Q: The target is an RNase H type-1 domain-containing protein from an unclassified candidate division Zixibacteria bacterium, and the chain shown may be just one domain of it. The binder is a nanobody.
Target sequence: MECFFGSYERDGLGVDSKKMLVCFSIPKAGIAFKAPFDGEKMHTEYASLLTLLEFIELNQKLFKGKDLKIFGDNMELVKQINITRTCRYEFSELLKKALDYKQKYNFSLGWIPSDRNPSTTQLFD
Starting nanobody sequence: QVQLVETGGGLVQPGGSLKLSCAASGSDSIIIGMGWYRQAPGKQRELVATMLRRFPTHSEDSVKGRFTISRDNAKNTVYLQMNSLKPEDTAVYYCNAAKVGRYSQEYWGQGTQVTVSS

The two are predicted to dock like this:
Amino acid sequence: MECFFGSYERDGLGVDSKKMLVCFSIPKAGIAFKAPFDGEKMHTEYASLLTLLEFIELNQKLFKGKDLKIFGDNMELVKQINITRTCRYEFSELLKKALDYKQKYNFSLGWIPSDRNPSTTQLFD
Amino acid sequence: QVQLVETGGGLVQPGGSLKLSCAASGSDSIIIGMGWYRQAPGKQRELVATMLRRFPTHSEDSVKGRFTISRDNAKNTVYLQMNSLKPEDTAVYYCNAAKVGRYSQEYWGQGTQVTVSS
């Protein structure tokens, strides 16, 4: 089961750059989600990933017997989770939660180019 | 359709407290995000606080330490505990909900008035 997450800067031209959207998508399940989030891009990326993981946890029947393959377009985030296991101190609690989920569900996390990330390029209202 | 009903608004003195409630009904889908916006007369609607099902995602800087968002997921209800209220907090407070679907869907309540005046 391929799942995608990302962040999107709200198109508010002349509005503060901290106005973001948390996004995730599971195209084969016909699932999309977005929600407002004010904060840095990196904070929003963690929030998007953790929101997707909570959705998976609450809907485990949809994922039974399937490999979880999660993709994002932020290489720094992917490296923090897969390789360094470290981040800026502001995000340490979020990173810990992501690592706990990864151990529990044994999901893979991969990088994709932003123009191929359906969580941010498709299914917007 | 999702219906959102806000309660708990009113008139309070500066330094007082209010607790807003918003219950969501009419949905058989999981509502992942809930939150509060406010709009003062002549101003743009602004985000106050949002919460995903298990943790807050944002609070406005001017309300940090004074407002606390919480949620009862079994009742699809979100709360806003507002402490140390200031005249600047006077606004109509709107509940917002986001649910998962083929397209992301967003719902709004009709709003509840909060007035902070001596």
């Amino acid at each position: 089961m391929e799942c995608f997450f990302g962040s999107y800067e709200r198109d508010g031209l002349g509005v503060d750059s901290k106005k973001m959207l948390v996004c995730f998508s599971i195209p084969k399940a016909g699932i999309a989600f977005k929600a407002p989030f004010d904060g840095e891009k990196m904070h929003t990326e963690y929030a998007s990933l953790l929101t997707l993981l909570e959705f998976i946890e609450l809907n485990q029947k949809l994922f039974k017997g399937k490999d979880l393959k999660i993709f994002g377009d932020n290489m720094e985030l992917v490296k923090q989770i897969n390789i360094t296991r470290t981040c800026r101190y502001e995000f340490s609690e979020l990173l810990k939660k992501a690592l706990d989920y990864k151990q529990k569900y044994n999901f893979s996390l991969g990088w994709i180019p932003s123009d191929r990330n359906p969580s941010t390029t498709q299914l917007f209202d | 359709q999702v219906q959102l009903v806000e309660t708990g608004g009113g008139l309070v003195q500066p330094g007082g407290s209010l607790k807003l409630s918003c219950a969501a009904s009419g949905s058989d889908s999981i509502i992942i995000g809930m939150g509060w916006y406010r709009q003062a007369p002549g101003k743009q609607r602004e985000l106050v606080a949002t919460m995903l099902r298990r943790f807050p995602t944002h609070s406005e800087d001017s309300v940090k330490g004074r407002f606390t968002i919480s949620r009862d997921n079994a009742k699809n209800t979100v709360y806003l505990q507002m402490n140390s209220l200031k005249p600047e907090d006077t606004a109509v407070y709107y509940c917002n909900a986001a649910k998962v679907g083929r397209y992301s869907q967003e719902y709004w309540g009709q709003g509840t008035q909060v007035t902070v005046s001596s």
Where does the nanobody sit, and how are residues counted?

A: The site is a strand surface beside a helix. The target's strands supply Phe24, Ile31, Phe33 and Phe37, and its helices supply Leu50, Thr51, Glu54, Phe55 and Leu58. Charged groups lie around these greasy residues, including the target's Asp38 and Asp125. All three binder loops, CDR1, CDR2 and CDR3, reach the site. Numbering is sequential along each chain, not an antibody scheme. Structures and binding effects alike are computed here, not measured.

Q: The starting design is the baseline. Identify the impact of Arg53Phe/Ser104Lys, in CDR2 and CDR3, on predicted binding strength.

A: Predicted binding strength is roughly unaffected, so the baseline stays. Binder Arg53 lies against the target's Glu54 and Leu58; Phe53 keeps both neighbours and adds Thr51 and Phe55. Ser104 touches the target's Phe33 and Lys34 and its side chain hydrogen-bonds to Lys34's backbone, while Lys104 holds nothing steadily. Perhaps the new aromatic contacts offset that loss, but the pair can't be separated.

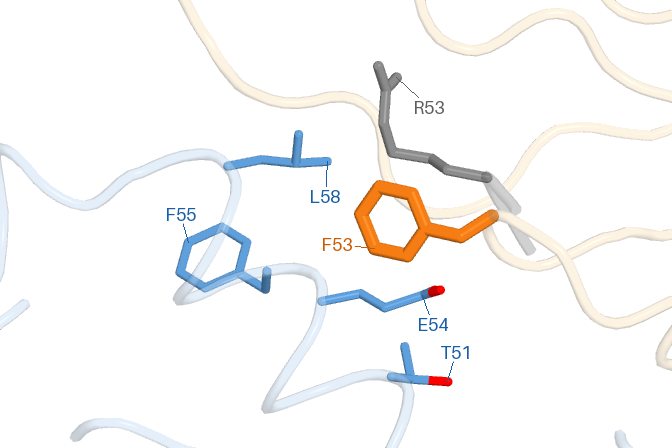
Close-up of Arg53Phe, with the old side chain gray, the new one orange, and the target's Thr51, Glu54, Phe55 and Leu58 blue. Here and below, any dashes link polar atoms that lie close in one sampled model; some don't hold up in repeat predictions, and the text doesn't count them.

Q: What happens to binding if we go with Arg54His/Pro56Val/Ala98Asn/Tyr103Arg, two edits in CDR2 and two in CDR3?

A: It is predicted to improve by a large margin, and this mutant becomes the baseline. Arg54's salt bridge with the target's Glu54 becomes a hydrogen bond from His54. Residue 56 has no steady contact before or after. Asn98 keeps Ala98's contact with the target's Phe33 and adds Ala35. Tyr103 only grazes the target's Asp125, whereas Arg103 forms a salt bridge with it. That pairing of opposite charges plausibly helps, though nothing here isolates it from the other edits.

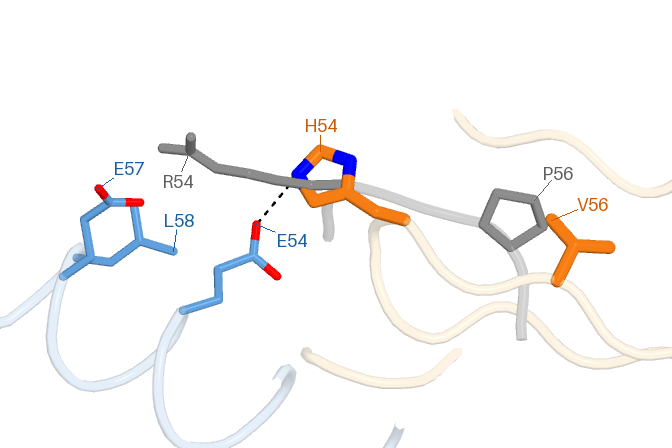
Close-up of Arg54His and Pro56Val, with the target's Glu54, Glu57 and Leu58 drawn.

Q: If Ile30Val/Leu52Asp were made, in CDR1 and CDR2, would binding to the target suffer?

A: Yes, binding is predicted to suffer badly, and the baseline stays. Binder Ile30 rests on the target's Leu58, and Leu52 on its Val22 and Phe33. With the edits, the prediction no longer places the binder reliably, so there are no new contacts to read. A charged Asp probably suits those greasy neighbours poorly, but Ile30Val could also contribute.

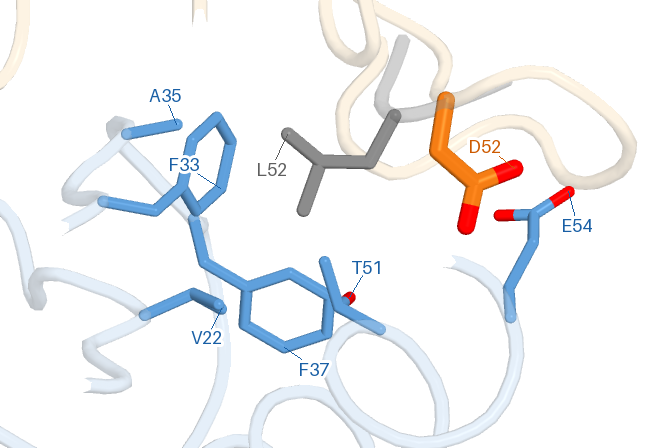
Close-up of Leu52Asp, with the target's Val22, Phe33, Ala35, Phe37, Thr51 and Glu54 drawn.

Q: If we make Thr50Trp/Phe55Met/Thr57His/Val100Met, three edits in CDR2 and one in CDR3, do we lose affinity?

A: Yes, predicted affinity falls sharply, and the baseline is unchanged. Phe55 sits against the target's Ala47 and Leu50, and Val100 nestles among Phe24, Ile31, Phe33 and Phe55. Thr50 only skims Pro36, and Thr57 has no steady partner. The mutant has no trustworthy placement on the target. The added bulk at positions 50, 57 and 100 may be hard to accommodate, but no single edit can be blamed.

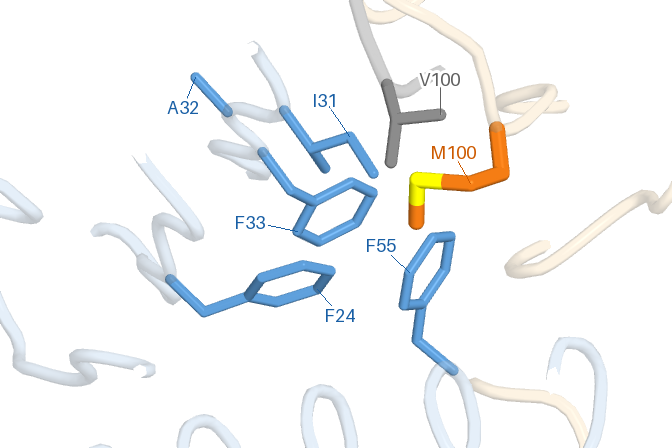
Close-up of Val100Met, with the target's Phe24, Ile31, Ala32, Phe33 and Phe55 drawn.

Q: Ile32Tyr/His54Asn/Ser59Asp/Val100Asp, spread over all three loops: keep or toss, binding-wise?

A: Toss; binding is predicted to worsen greatly. In the baseline, Ile32 lies on the target's Phe24 and Phe33, His54 hydrogen-bonds to Glu54, Ser59 lightly meets Asp38, and Val100 fills a greasy spot by Phe24, Ile31, Phe33 and Phe55. The mutant's position can't be predicted with confidence. Asp100 would put a charge among hydrophobic residues, a likely handicap, though the four edits remain entangled.

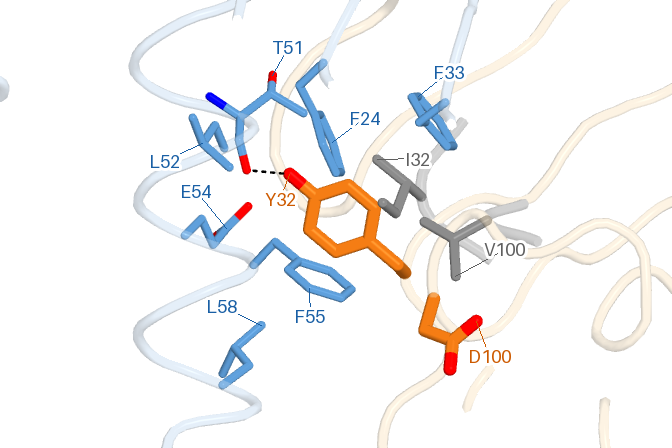
Close-up of Ile32Tyr and Val100Asp, with the target's Phe24, Phe33, Thr51, Leu52, Glu54, Phe55 and Leu58 drawn.

Q: Is Ile30Val/Leu52Tyr, in CDR1 and CDR2, likely to strengthen binding?

A: No, it probably weakens it, and by a lot; the baseline holds. Binder Leu52 again gives up its place on the target's Val22 and Phe33, and Ile30 its place on Leu58, with no dependable arrangement replacing them. Tyr is uncharged but larger and more polar than Leu, which may suit this spot poorly. Since Ile30Val is present here too, position 52 can't take all the blame.

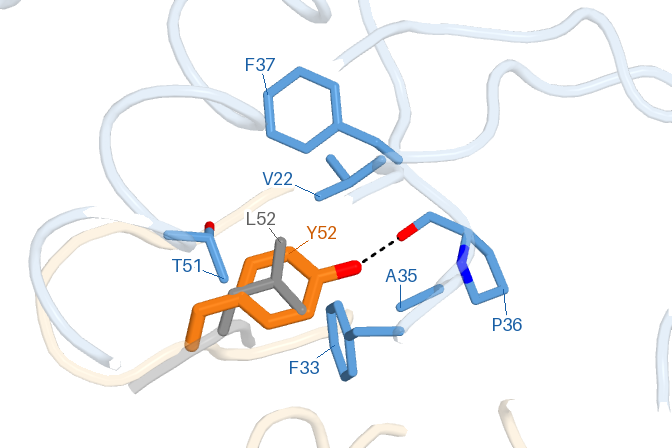
Close-up of Leu52Tyr, with the target's Val22, Phe33, Ala35, Pro36, Phe37 and Thr51 drawn.

Q: Identify the impact of Ser59Glu/Gly101Asp, in CDR2 and CDR3, on predicted binding strength.

A: Predicted binding strength decreases, so the baseline stays. Ser59's faint contact with the target's Asp38 disappears with Glu59. Gly101 shares a backbone-to-backbone hydrogen bond with the target's Ala32; Asp101 loses it and merely brushes Gly30. Nearby, Asn98 leaves Ala35 and Val100 leaves Ile31. A new backbone bond between binder Thr57 and target Asp38 doesn't make up for this. Both edits add negative charge near a site that already has acidic residues, a possible cost.

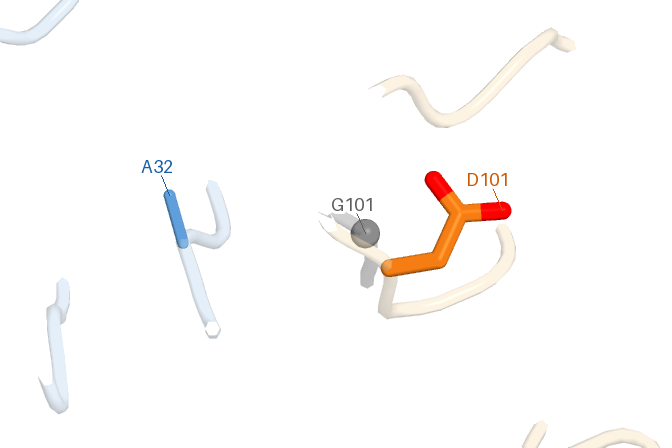
Close-up of Gly101Asp, with the target's Ala32 drawn.

Q: What happens to binding if we go with Gly101Ala alone?

A: It is predicted to get much weaker, and the baseline remains. Ala101 keeps the backbone hydrogen bond with the target's Ala32, so that bond can't explain the result. What goes is next door: Ser104 loses its contacts with the target's Phe33 and Lys34, including the hydrogen bond to Lys34's backbone. Even a small side chain at 101 may disturb how CDR3 settles.

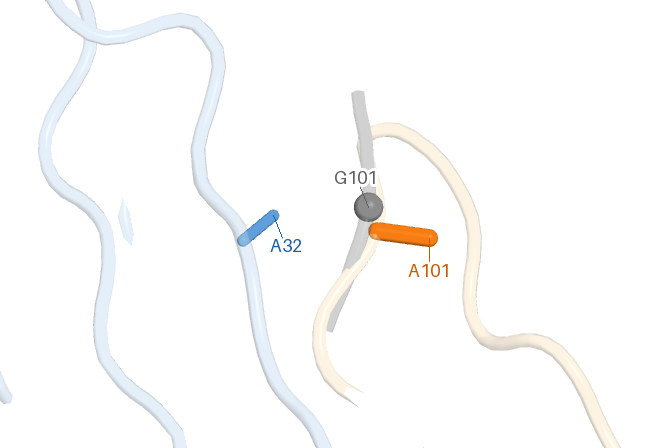
Close-up of Gly101Ala, with the target's Ala32 drawn.

Q: If Lys99Tyr were made in CDR3, would binding to the target suffer?

A: Yes, binding is predicted to suffer, and the edit is not carried forward. Lys99 only glances against the target's Ala32 and Phe33, and Tyr99 does little more at Phe33. The visible loss is at binder Asn98, which no longer rests on Phe33 and Ala35. The larger aromatic ring may disturb its neighbour, though the contacts explain this only in part.

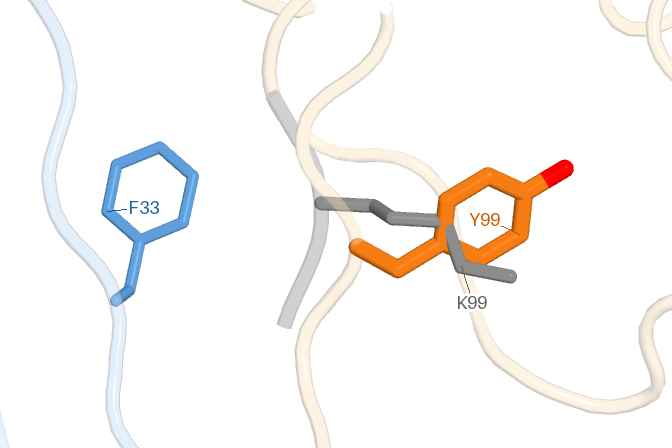
Close-up of Lys99Tyr, with the target's Phe33 drawn.

Q: If we make Gly101Trp, do we lose affinity?

A: Yes, predicted affinity falls heavily, and the baseline stands. The backbone hydrogen bond with the target's Ala32 is gone, and Trp101 finds no steady partner of its own. Asn98 also loses Phe33 and Ala35, and Ile30 loses Leu58. A side chain this large is probably too bulky for the place Gly occupies.

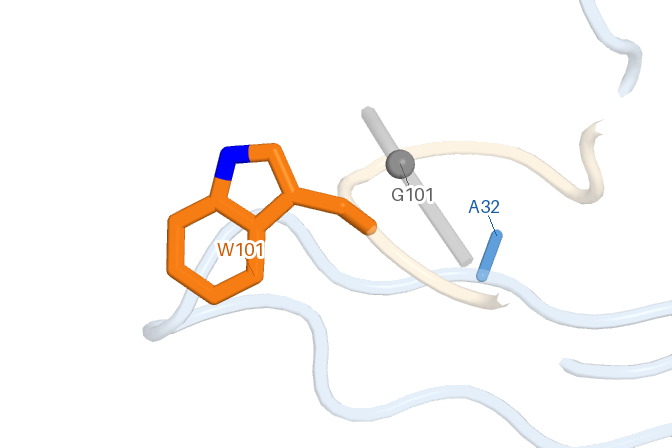
Close-up of Gly101Trp, with the target's Ala32 drawn.

Q: Arg53Ser/Thr57Asp, both in CDR2: keep or toss, binding-wise?

A: Toss; binding is predicted to worsen. Arg53 lies along the target's Glu54 and Leu58, while the shorter Ser53 keeps only a hydrogen bond to Glu54. Asp57 gains a salt bridge with the target's Lys18 but also sits close to Asp38, which has the same charge. That repulsion may cancel some of the gain, though the two edits aren't tested apart.

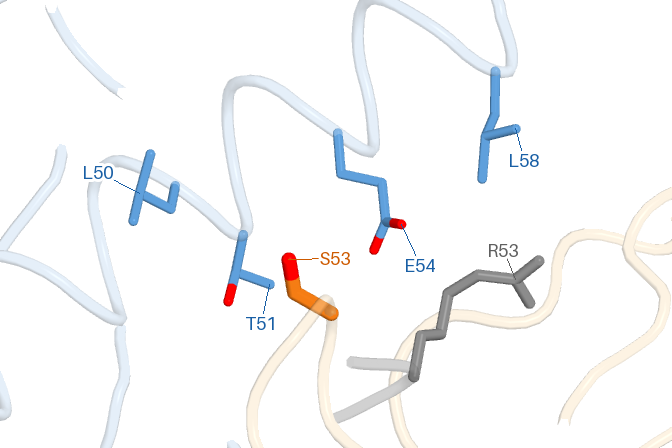
Close-up of Arg53Ser, with the target's Leu50, Thr51, Glu54 and Leu58 drawn.

Q: Is Ser59Glu/Gly101Tyr, in CDR2 and CDR3, likely to strengthen binding?

A: No, it probably weakens it, and the baseline stays. Glu59 meets the target's Asp38 as faintly as Ser59 does. Tyr101 gives up the backbone bond to Ala32 for a slight touch on Ile31, and Asn98 loses Phe33 and Ala35. Binder Thr57 gains hydrogen bonds with the target's Pro36 and Asp38, evidently without full compensation. Tyr's bulk at 101 is a plausible cause, but Ser59Glu comes with it.

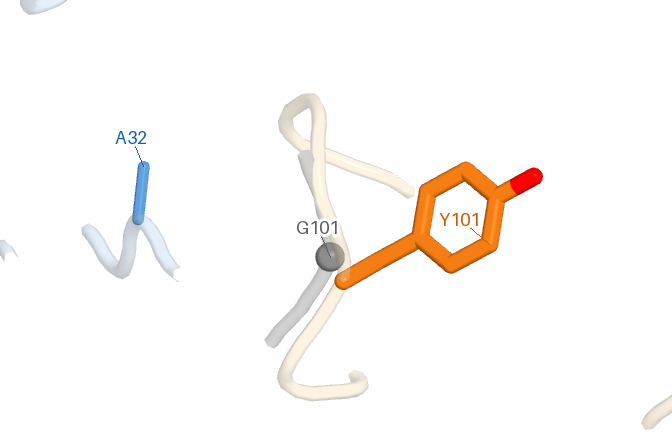
Close-up of Gly101Tyr, with the target's Ala32 drawn.

Q: Identify the impact of Leu52Pro/Phe55Trp/Asn96Asp/Gly101Ala, two edits in CDR2 and two in CDR3, on predicted binding strength.

A: Predicted binding strength drops sharply, and the baseline is kept. Leu52's hold on the target's Val22 and Phe33 and Phe55's on Ala47 and Leu50 are both at stake; Asn96 has no steady contact to lose. The binder can't be placed with confidence. Gly101Ala is already predicted to be very harmful alone, so it may account for much of this, and the other three can't be judged.

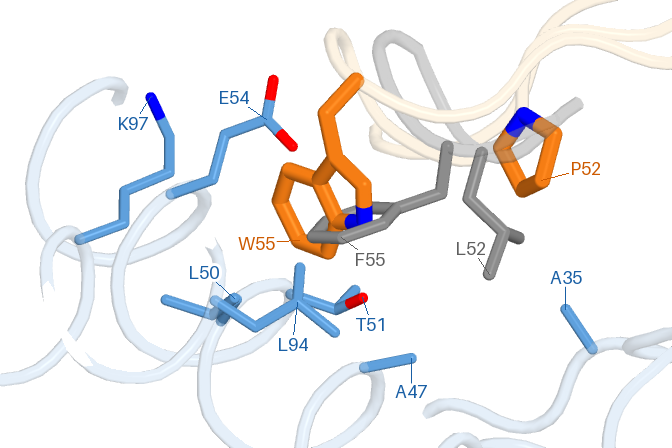
Close-up of Leu52Pro and Phe55Trp, with the target's Ala35, Ala47, Leu50, Thr51, Glu54, Leu94 and Lys97 drawn.

Q: What happens to binding if we go with Gly33Ile/Gly101Ser/Arg103Tyr/Ser104Gly, one edit in CDR1 and three in CDR3?

A: It is predicted to get much weaker, and the baseline stays. Ile33 gains a firmer contact with the target's Phe33, but Ser101 loses the backbone bond to Ala32, Tyr103 loses the salt bridge with Asp125, and Gly104 keeps only light touches on Ala32 and Lys34. The whole binder shifts, and Ile32 leaves Phe24 and Phe33. Losing the charge pairing at Asp125 probably hurts, but the edits can't be ranked against one another.

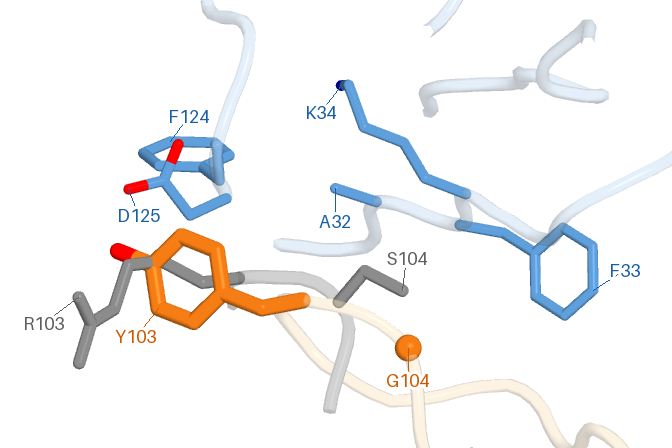
Close-up of Arg103Tyr and Ser104Gly, with the target's Ala32, Phe33, Lys34, Phe124 and Asp125 drawn.

Q: If Gly101Pro were made, would binding to the target suffer?

A: Yes, binding is predicted to suffer severely, and the baseline is unchanged. Pro101 lightly touches the target's Gly30, Ile31 and Ala32 but lacks the backbone hydrogen bond to Ala32. Asn98 loses Phe33 and Ala35, and Ile32 loses Phe24. Pro is rigid and has no backbone NH to offer, so it is probably a poor stand-in for Gly.

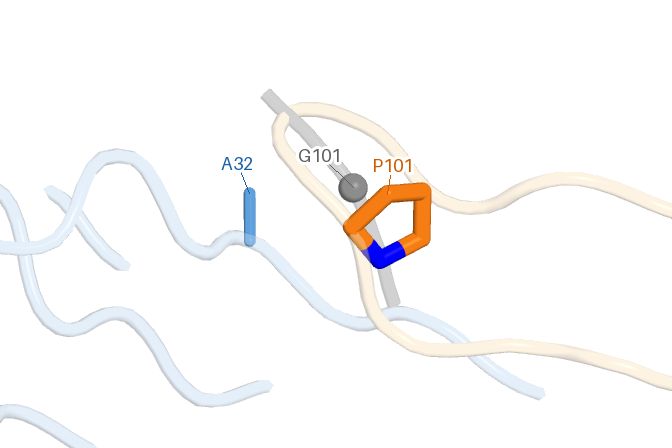
Close-up of Gly101Pro, with the target's Ala32 drawn.

Q: If we make Ser104Gly by itself, do we lose affinity?

A: No, affinity is predicted to rise, and this mutant becomes the baseline. That is surprising from the direct contacts: Ser104's hydrogen bond to Lys34's backbone goes, and Gly104 only grazes the target's Ala32 and Phe33. Elsewhere, Leu52 reaches Phe37, Gln44 reaches Val15, and Arg103's backbone now hydrogen-bonds to Lys34. Gly's flexibility may let CDR3 settle better, but the contacts don't fully explain the gain.

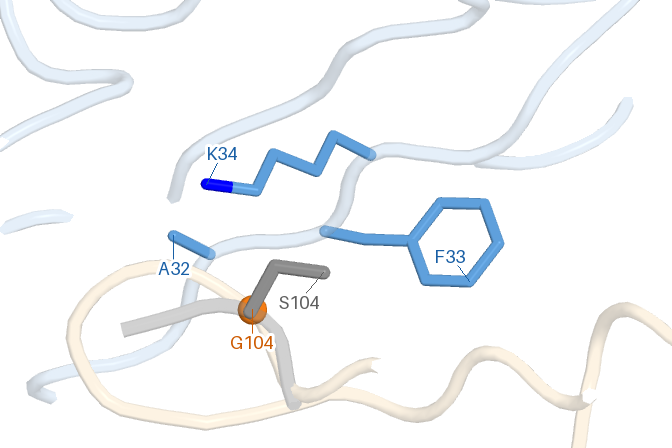
Close-up of Ser104Gly, with the target's Ala32, Phe33 and Lys34 drawn.

Q: Ile32Leu/Phe55Ile, in CDR1 and CDR2: keep or toss, binding-wise?

A: Keep; binding is predicted to improve, and the pair joins the baseline. Ile32 already rests on the target's Phe24 and Phe33, and Leu32 adds Thr51 and Phe55. Phe55 lies on Leu50 and Leu94; Ile55 keeps Leu50 and trades Leu94 for Phe37 and Ala47. Both new side chains are greasy, like most of their neighbours, which probably helps. Which edit matters more is unknown.

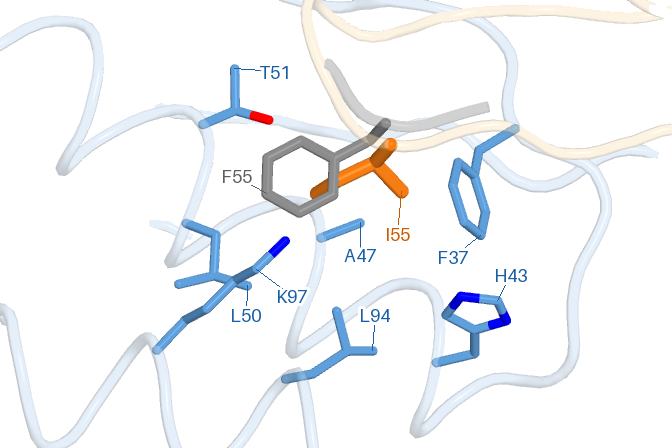
Close-up of Phe55Ile, with the target's Phe37, His43, Ala47, Leu50, Thr51, Leu94 and Lys97 drawn.

Q: Is Thr57Ser, in CDR2, likely to strengthen binding?

A: No, it is probably neutral, so the baseline stays. Thr57 touches the target's Phe37 and Asp38, and its side chain hydrogen-bonds to Asp38's backbone. Ser57 keeps that bond and the Phe37 contact, losing only the packing against Asp38. The shared hydroxyl likely explains why so little changes.

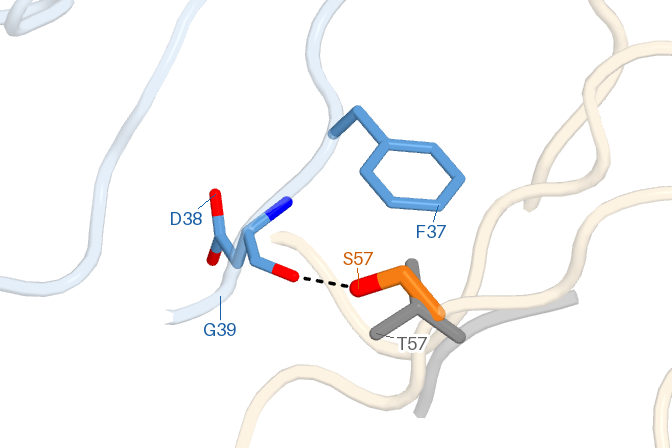
Close-up of Thr57Ser, with the target's Phe37, Asp38 and Gly39 drawn.

Q: Which design comes out best overall?

A: The Ile32Leu/Phe55Ile mutant, which also carries Arg54His, Pro56Val, Ala98Asn, Tyr103Arg and Ser104Gly. It is predicted to bind far better than the starting design; whether it binds in reality is unknown.
Final nanobody sequence: QVQLVETGGGLVQPGGSLKLSCAASGSDSIILGMGWYRQAPGKQRELVATMLRHIVTHSEDSVKGRFTISRDNAKNTVYLQMNSLKPEDTAVYYCNANKVGRRGQEYWGQGTQVTVSS

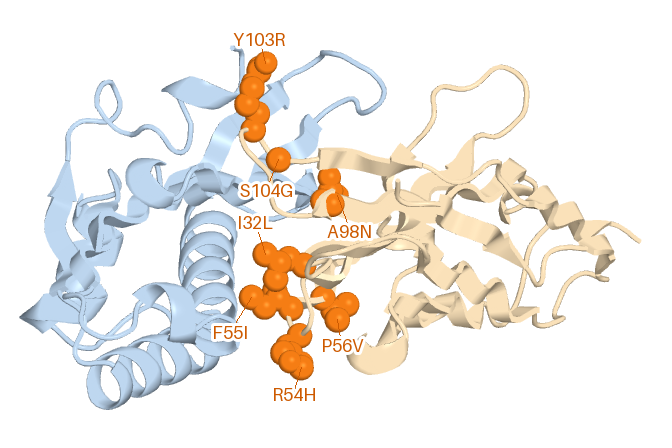
The whole final complex, with the target pale blue, the binder pale orange, and the side chains that differ from the start shown as orange spheres.

Q: So what does this target want from a binder?

A: The predictions favor a greasy centre with polar and charged contacts around it. Binder positions 32, 52, 55 and 100 carry that centre, meeting the target's Phe24, Phe33, Phe37, Leu50 and Phe55. Leu, Ile and Val serve there in the best design. Asp or Tyr at 52 and Asp at 100 appear only in mutants that fare badly, always with other edits, so avoiding them is sensible but not proven.

Position 101 gives the clearest lesson: keep Gly. Ala, Trp and Pro each cost a great deal alone, and Asp, Tyr and Ser appear only in losing combinations. Position 104 tolerates change, with Gly the favored choice, even though it gives up direct contacts. At 99, Lys is preferred to Tyr.

Around the edge, side chains that can answer acidic groups look useful. Arg53 and His54 meet the target's Glu54, and Arg103 lies by Asp125, though Phe53 was about as good as Arg53 in the starting design. Near Asp38, a small hydroxyl at 57 works as either Thr or Ser, while added acid at 57 or 59 appears only in weaker mutants and is best avoided.